Editing a minibinder against a Maf-like protein

The target, a Maf-like protein from Bacteria candidate phyla: MKIVVCGSMTNFLKMLKLKKELGTLGHKVILPNPDTDDQLKEIAANKYVDTHQIKIKYDYIRKHYNHIVEADCVLIANYDKNRTKNYVGGNSFLEMGFAYSMNKPIFLLNPIPEIDFYYHEMVAMQPIILNGDLKLLESLSKPYTKPLTTTTKSIFTQP

The starting binder, 66 residues long: SFTIDPEEIGYMDISGKRKMMEIVQTMIRELEDILKNNPGLSEKTTKMIKKELKYLYFLLKVLIFP

Folding the sequences together gives this model.
Amino acid sequence: MKIVVCGSMTNFLKMLKLKKELGTLGHKVILPNPDTDDQLKEIAANKYVDTHQIKIKYDYIRKHYNHIVEADCVLIANYDKNRTKNYVGGNSFLEMGFAYSMNKPIFLLNPIPEIDFYYHEMVAMQPIILNGDLKLLESLSKPYTKPLTTTTKSIFTQP
Amino acid sequence: SFTIDPEEIGYMDISGKRKMMEIVQTMIRELEDILKNNPGLSEKTTKMIKKELKYLYFLLKVLIFP
Repeated sequence: MKIVVCGSMTNFLKMLKLKKELGTLGHKVILPNPDTDDQLKEIAANKYVDTHQIKIKYDYIRKHYNHIVEADCVLIANYDKNRTKNYVGGNSFLEMGFAYSMNKPIFLLNPIPEIDFYYHEMVAMQPIILNGDLKLLESLSKPYTKPLTTTTKSIFTQP
Repeated sequence: SFTIDPEEIGYMDISGKRKMMEIVQTMIRELEDILKNNPGLSEKTTKMIKKELKYLYFLLKVLIFP
């Protein structure tokens, strides 16, 4: 599969390790790697007051959307952050929403975090929880299986 | 040199993150200017400055993609 991995840049080294593990399982992985050192030097030279100016200038939200358009699924690398277990930031929540709107599978590395602002929305998007078991991607990511009951049909049947 | 823990950025409010943006960007500009304007620096000093710049670039990525 072609997998977009989403997560906080605080955990970049962990996501790089995750990419290597997924590669050994035969997957192609897109990491959030938006910037070279030269681009970051240019950003610093422009003396931005707030990161939203950078996100607008470089169109990062559209770029993330387009990566998901080209992918088979998204994997949310929800490691712990800021004393929040299984942290999902605003960027990752948007990318869950993008994948959901495209009828593409959403995987979480760890259980859904109990974050008041969007817990119920995350649950409603019906993500698949790996609990660290990357081999589940091979069995759960296939777009077609034998027909299921009507109540589960929407996930695993052709449109 | 200085060290800022990326996790401490996560506890900052919007005003604190804006101040950190100013600090990190200013330090990147200052260190890049030292490298540009002082080609005669020792290899040891150049390596030390470049190591600090790599960490500042990482902090800037954390600010952009929390």

The site centres on target residues Leu40 to Lys55, together with target Met9 and Tyr60. The binder's second and third helices cover this surface, while its first helix reaches target Asn82 and Arg83. All structures and binding outcomes here come from computing and evaluating model interfaces, and none is measured. Each design edits the incumbent, the best binder so far, and is compared with it.

1. Q: In helix 3, binder Phe58 grazes target Met9 and Thr10, while binder Phe65 rests against target Met9, Pro34 and Tyr60. If the binder carried F58D/F65H, would its predicted binding get stronger?

A: No, it would weaken sharply, and no reliable bound arrangement emerges. Two more polar side chains may suit the greasy surface around target Met9 poorly.

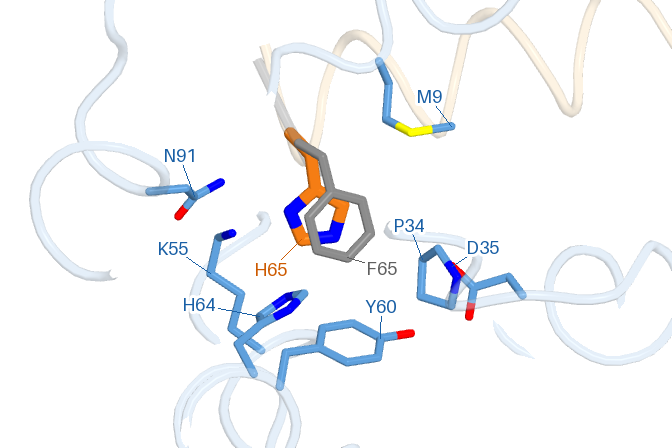
F65H laid onto the earlier pose near target Met9, Pro34 and Tyr60, with the old side chain gray, the new one orange and target residues blue. Here and below, any dashes link polar atoms that lie close in one sampled model; some don't hold up in repeat predictions, and the text doesn't count them.

2. Q: Binder Ile64 lies against target Ile54 and Tyr60, and the binder's terminal Pro66 brushes target Ser8, Lys81 and Asn91. Is it true that I64M/P66M would leave binding unaffected?

A: No, predicted binding drops steeply, leaving the binder's placement uncertain. Flexible methionines may replace a compact isoleucine and a rigid proline badly.

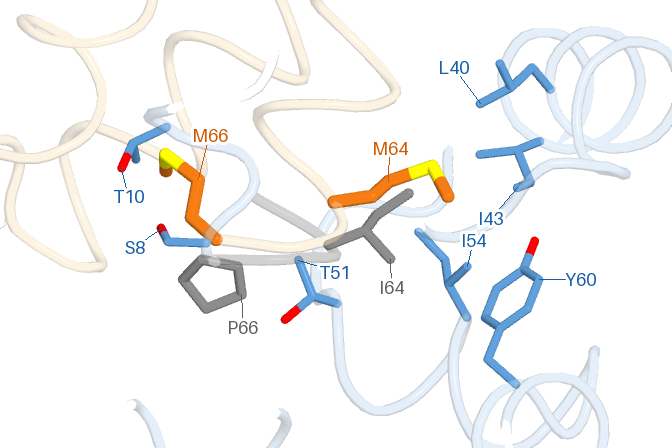
I64M/P66M near target Ser8, Ile54 and Tyr60.

3. Q: Binder Arg18 and Glu32 form salt bridges with target Asp50 and Lys41, and binder Arg29 hydrogen-bonds to the backbone of target Ala44. Does R18Q/R29K/E32Q/I64L, which also reshapes binder Ile64, make a weaker binder?

A: Yes, much weaker in the prediction, with no dependable pose. Neither salt bridge can survive, but the loss cannot be assigned to any one edit.

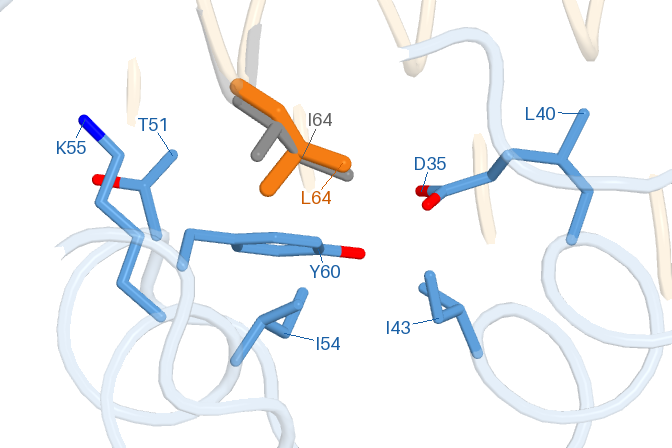
I64L among target Ile43, Ile54 and Tyr60.

4. Q: R18K/I64F keeps a positive charge opposite target Asp50 and enlarges the side chain touching target Ile54 and Tyr60. What is the predicted consequence for binding?

A: Decline. It is large, and the complex is unresolved. Methionine, leucine and phenylalanine at binder position 64 have all accompanied heavy losses, suggesting that isoleucine's shape matters, though none is tested alone.

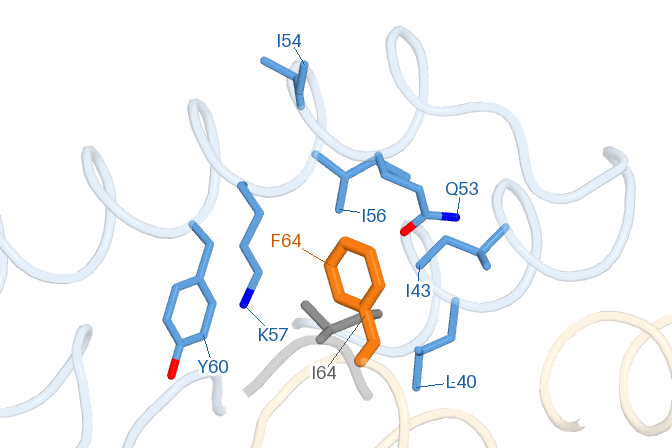
I64F among target Leu40, Ile54 and Tyr60.

5. Q: In helix 2, binder Ile28 touches target Ala44, and binder Glu32 pairs with target Lys41. If I28P/E32I were made, would binding suffer?

A: Yes, modelled binding suffers badly, with no convincing fit. Proline lacks the backbone hydrogen that a helix uses for bonding, so it probably distorts helix 2.

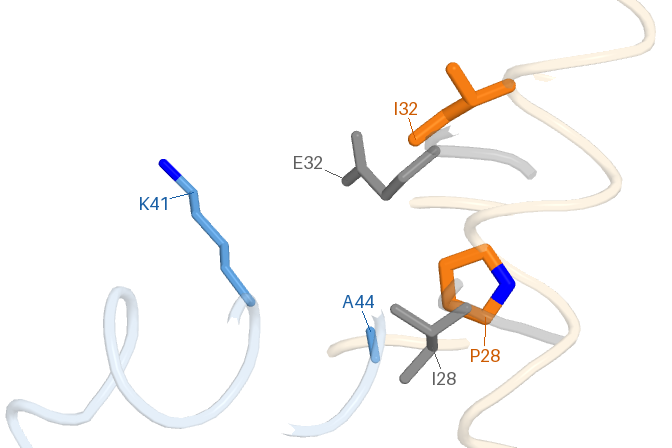
I28P/E32I opposite target Lys41 and Ala44.

6. Q: Binder Gln25 contacts target Ala44 and Lys47 and hydrogen-bonds to the backbone of target Tyr48; binder Lys61 lies along target Met9 and Leu40. If the binder carried Q25D/K61F, would binding get stronger?

A: No, it is predicted to weaken greatly, and no clear pose remains. Aspartate may be costly to bury, or the rigid ring may not fit where lysine bends.

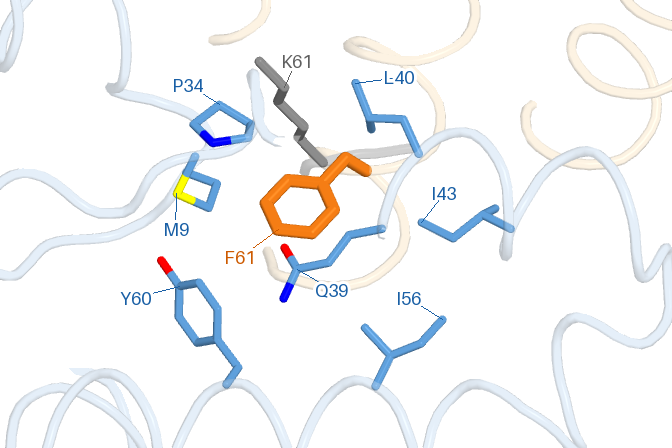
K61F beside target Met9, Pro34 and Leu40.

7. Q: Binder Glu7 skims target Lys81 and Asn82, while binder Arg29, Glu32 and Phe65 meet target Ala44, Lys41 and Met9, respectively. Is it true that E7D/R29I/E32L/F65D would leave binding unaffected?

A: Yes, predicted binding is essentially unaffected, and the start remains the incumbent. Binder Ile29 touches target Ala44 and Ala45, binder Leu32 meets target Lys41, and binder Asp65 hydrogen-bonds to target Asn91. Helix 2 also trades packing against target Tyr48 and Thr51 for target Val49. These gains may offset the lost salt bridge and aromatic contacts.

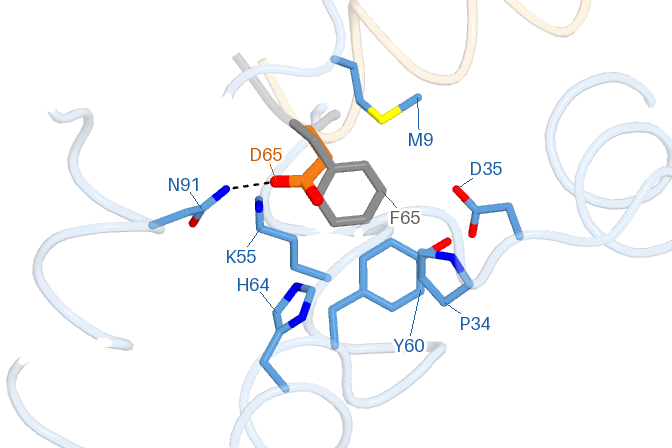
F65D near target Met9, Tyr60 and Asn91.

8. Q: Binder Tyr11 contacts target Asn82 and Arg83, and binder Met21 meets target Tyr48 and Thr51. Binder Leu60 covers target Leu40 and Ile43, and binder Val62 touches target Met9. Does Y11F/M21L/L60R/V62T make a weaker binder?

A: Yes, far weaker as modelled, without a trustworthy placement. Arginine's charge against a hydrophobic patch is one plausible cause.

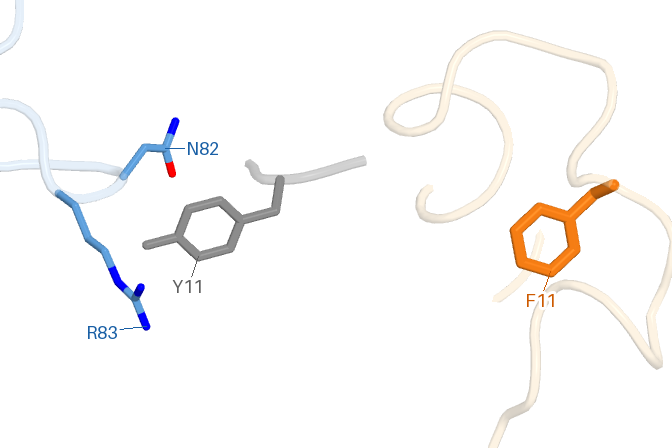
Y11F laid onto the earlier pose beside target Asn82 and Arg83.

9. Q: In helix 1, binder Glu7 lightly touches the target's Lys81 loop, and binder Tyr11 hydrogen-bonds to target Arg83. What is the predicted binding consequence of E7S/Y11M?

A: None. The incumbent stays. Binder Ser7 grazes target Asn82 and binder Met11 leans on it, while contact with target Arg83 disappears. That hydrogen bond appears dispensable.

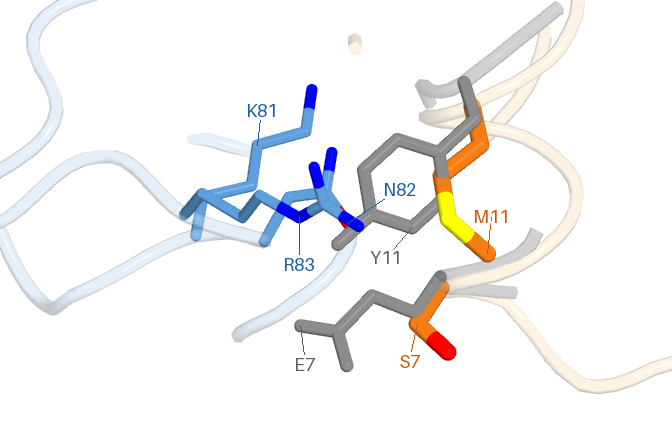
E7S/Y11M beside target Lys81, Asn82 and Arg83.

10. Q: Binder Glu7 and Ile14 brush target Asn82 and Asp50, while binder Met21 and Ile28 rest on target Tyr48 and Ala44. If E7D/I14F/M21S/I28F were made, would binding suffer?

A: Yes, computed binding suffers severely, and the interface is undefined. Serine may leave a gap where methionine packs, or the added rings may crowd helix 2.

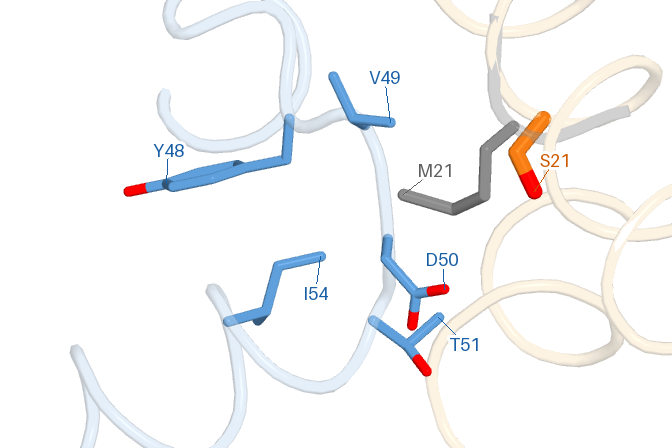
M21S laid onto the earlier pose near target Tyr48, Val49 and Thr51.

11. Q: Binder Met21 and Gln25 both contact target Tyr48. Binder Tyr57 spans target Asp37, Leu40 and Lys41, and binder Val62 meets target Met9. If the binder carried M21H/Q25S/Y57L/V62A, would binding get stronger?

A: No, it is expected to weaken markedly, with no settled pose. Three side chains shrink and another turns polar, probably thinning the packing of both main helices.

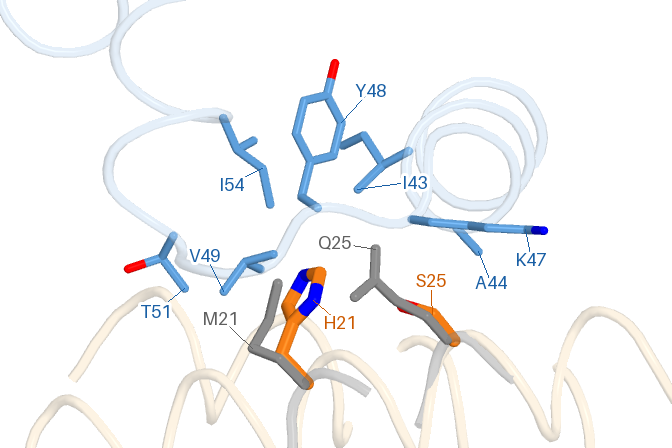
M21H/Q25S laid onto the earlier pose near target Ala44, Tyr48 and Thr51.

12. Q: Binder Arg18 touches target Val49 and pairs with target Asp50, while binder Gln25 bonds to the backbone of target Tyr48. Is it true that R18Q/Q25I would leave binding unaffected?

A: No, predicted binding rises, and this design becomes the incumbent. Binder Gln18 hydrogen-bonds to the backbone of target Val49, and binder Ile25 nestles against target Ala44, Lys47 and Val49. Binder Met21 leaves target Tyr48 and Thr51 to join binder Glu22 on target Val49. Nonpolar packing there may outweigh the lost salt bridge, though neither edit is isolated.

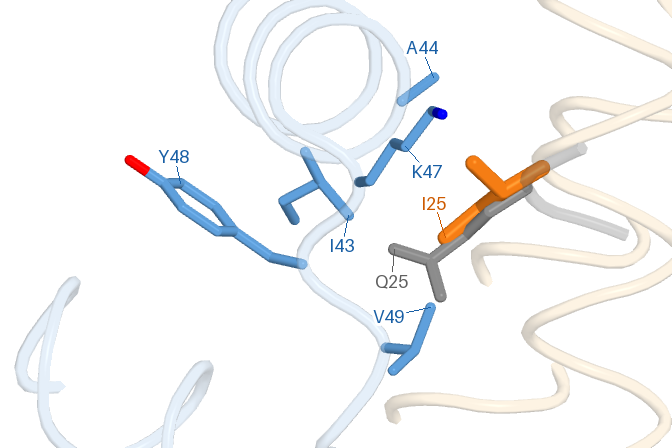
Q25I among target Ala44, Lys47 and Val49.

13. Q: Binder Met21 now sits on target Val49, and binder Phe58 on target Phe12. Does M21Q/F58N make a weaker binder?

A: Yes, predicted binding is far weaker, and the binder cannot be placed reliably. As in designs 1, 10 and 11, polar replacements at these positions probably sacrifice hydrophobic packing.

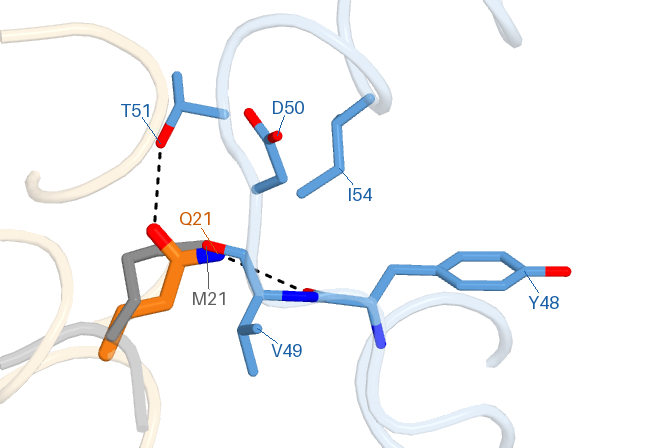
M21Q near target Tyr48, Val49 and Thr51.

14. Q: Binder Ile4 and Ile14 make no lasting target contact, binder Tyr11 touches target Asn82, and binder Ile25 meets target Ala44, Lys47 and Val49. What is the predicted binding consequence of I4L/Y11K/I14P/I25M?

A: Decline. The fall is large, although a pose persists. Binder Lys11 only skims target Asn82, binder Met25 contacts target Ile43, Ala44 and Tyr48, and binder positions 21, 22 and 25 all lose target Val49. That shift, or proline straining helix 2, may be responsible.

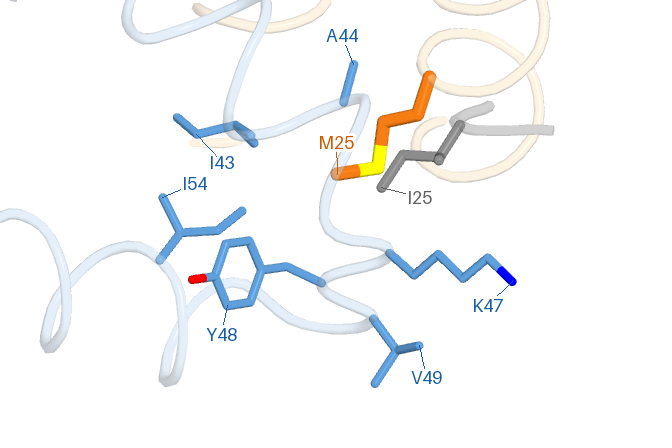
I25M among target Ile43, Ala44, Tyr48 and Val49.

15. Q: Binder Tyr11 leans on target Asn82, and binder Pro66 grazes target Ser8 and Lys81. If Y11D/P66A were made, would binding suffer?

A: No, modelled binding actually improves, and both edits carry forward. The new side chains touch the target only lightly. Elsewhere, binder Glu7 gains a salt bridge to target Lys14, and binder Pro6 and Met21 reach target Thr10 and Thr51, while two hydrogen bonds involving backbone atoms disappear. The benefit may come indirectly, from the binder reseating itself.

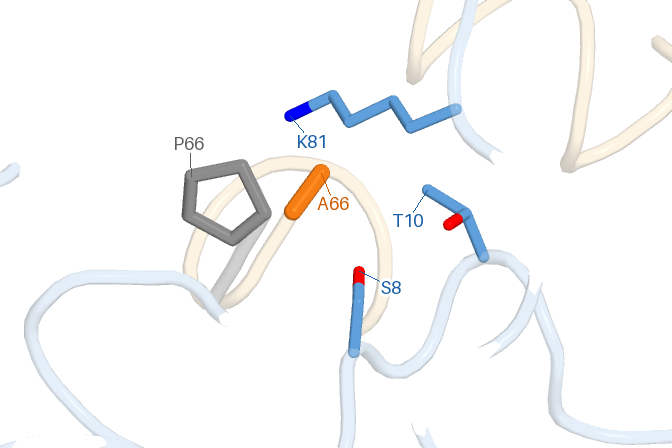
P66A near target Ser8, Thr10 and Lys81.

16. Q: Binder Tyr57 and Leu60 share target Leu40, and the tyrosine also touches target Lys41. If the binder carried Y57H/L60Y, would binding get stronger?

A: No, it is predicted to weaken drastically, with no credible pose. Histidine may cover too little of this patch, and tyrosine may be too bulky for leucine's place.

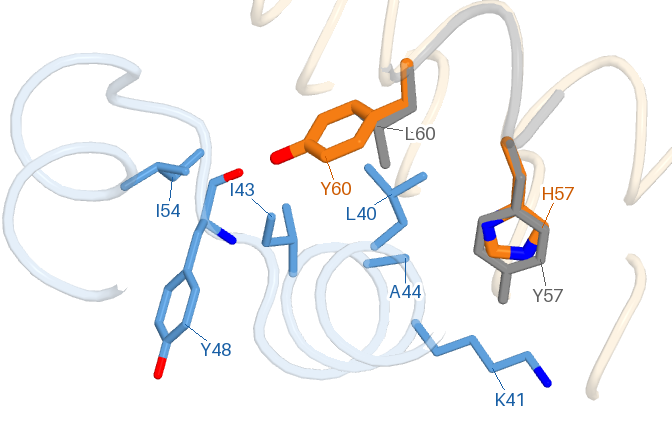
Y57H/L60Y laid onto the earlier pose near target Leu40, Lys41 and Ile43.

17. Q: Binder Pro6 rests on target Thr10, while binder Ile4, Glu8 and Lys17 have no consistent target contact. Is it true that I4F/P6Y/E8A/K17I would leave binding unaffected?

A: No, computed binding rises, making this the incumbent. Binder Tyr6 stays on target Thr10, binder Ile17 brushes target Thr51, and the other two edits add no regular contact. Binder Ile9, Phe58 and Lys61 gain packing against target Thr10, Met9 and Thr36, respectively. A closer overall fit seems likely, but the contacts single out no edit.

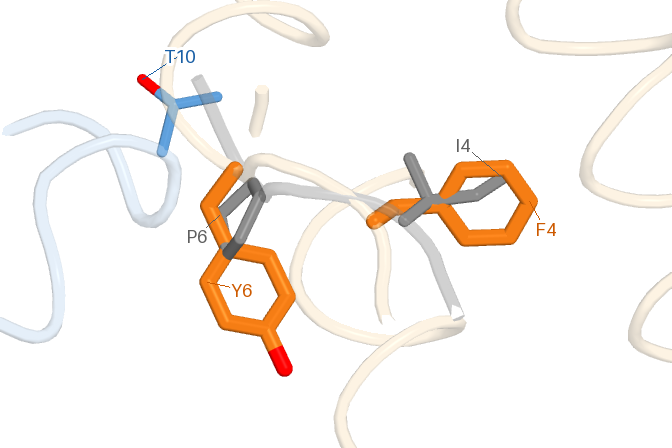
I4F/P6Y with target Thr10.

18. Q: Binder Glu22 lies against target Val49, whereas binder Lys51, in helix 3, has no regular partner on the target. Does E22F/K51E make a weaker binder?

A: Yes, much weaker by prediction, and the pose becomes uncertain. The ring may crowd the target's Val49 loop, or the charge reversal may unsettle the binder itself.

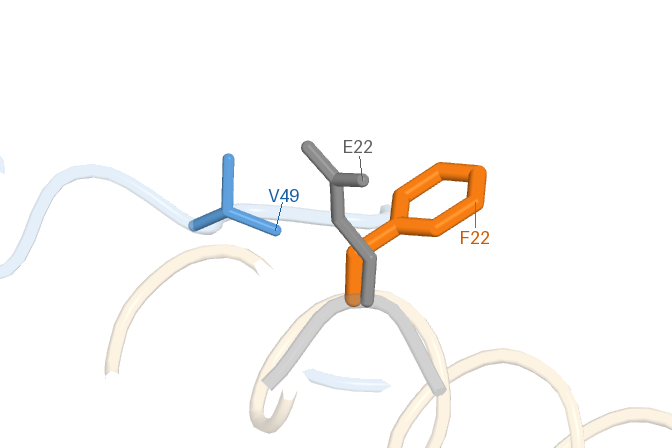
E22F laid onto the earlier pose beside target Val49.

19. Q: Binder Glu22 touches target Val49, and binder Arg29 lies along target Ala44 and Lys47 while bonding to the backbone of target Ala45. What is the predicted binding consequence of E22F/R29Q?

A: Decline. It is steep, with no reliable complex, despite removing a like charge near target Lys47. E22F is the likelier cause, since design 18 shares it and design 7 tolerates losing binder Arg29.

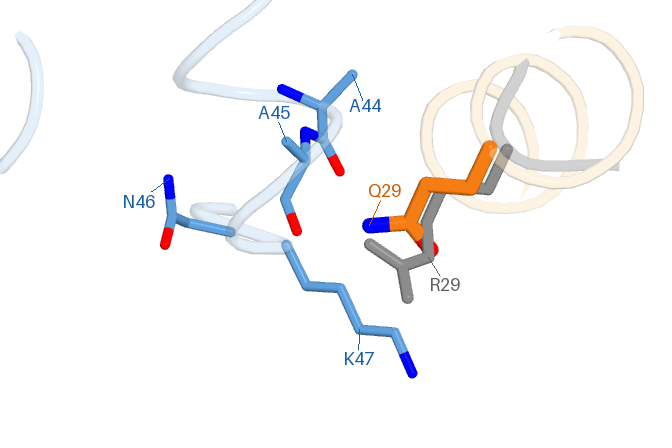
R29Q laid onto the earlier pose near target Ala44, Ala45 and Lys47.

The best overall is design 17, which carries I4F/P6Y/E8A/Y11D/K17I/R18Q/Q25I/P66A. It is predicted to bind far better than the start, with a confidently modelled interface.

Its sequence: SFTFDYEAIGDMDISGIQKMMEIVITMIRELEDILKNNPGLSEKTTKMIKKELKYLYFLLKVLIFA

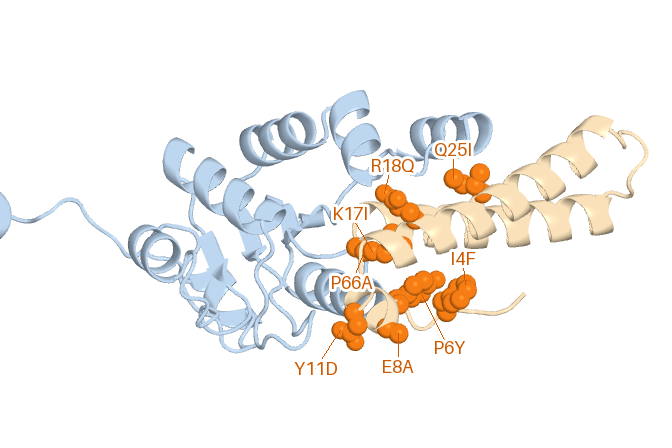
The final complex, with the target pale blue, the binder pale orange and side chains that differ from the start as orange spheres.

The predictions favor a largely nonpolar grip from two helices. On helix 2, binder Met21, Ile25 and Ile28 cover target Ala44, Lys47, Val49 and Thr51, flanked by the binder's polar Gln18, Glu22 and Arg29. On helix 3, they favor aromatic rings at binder positions 57 and 58 and aliphatic side chains at 60, 62 and 64, facing target Met9, Phe12, Leu40, Ile43 and Ile54. Binder Lys61 adds both packing and hydrogen bonds to target Asn33 and Thr36. Helix 1 does best against target Thr10 and Lys14, while binder positions 11 and 65 can accept quite different chemistry in some combinations.

The predictions disfavor proline in helix 2, polar residues at binder positions 21 and 58, extra bulk at 22 and 60, and replacement of binder Ile64. Every design combines edits, so each of these preferences remains an inference.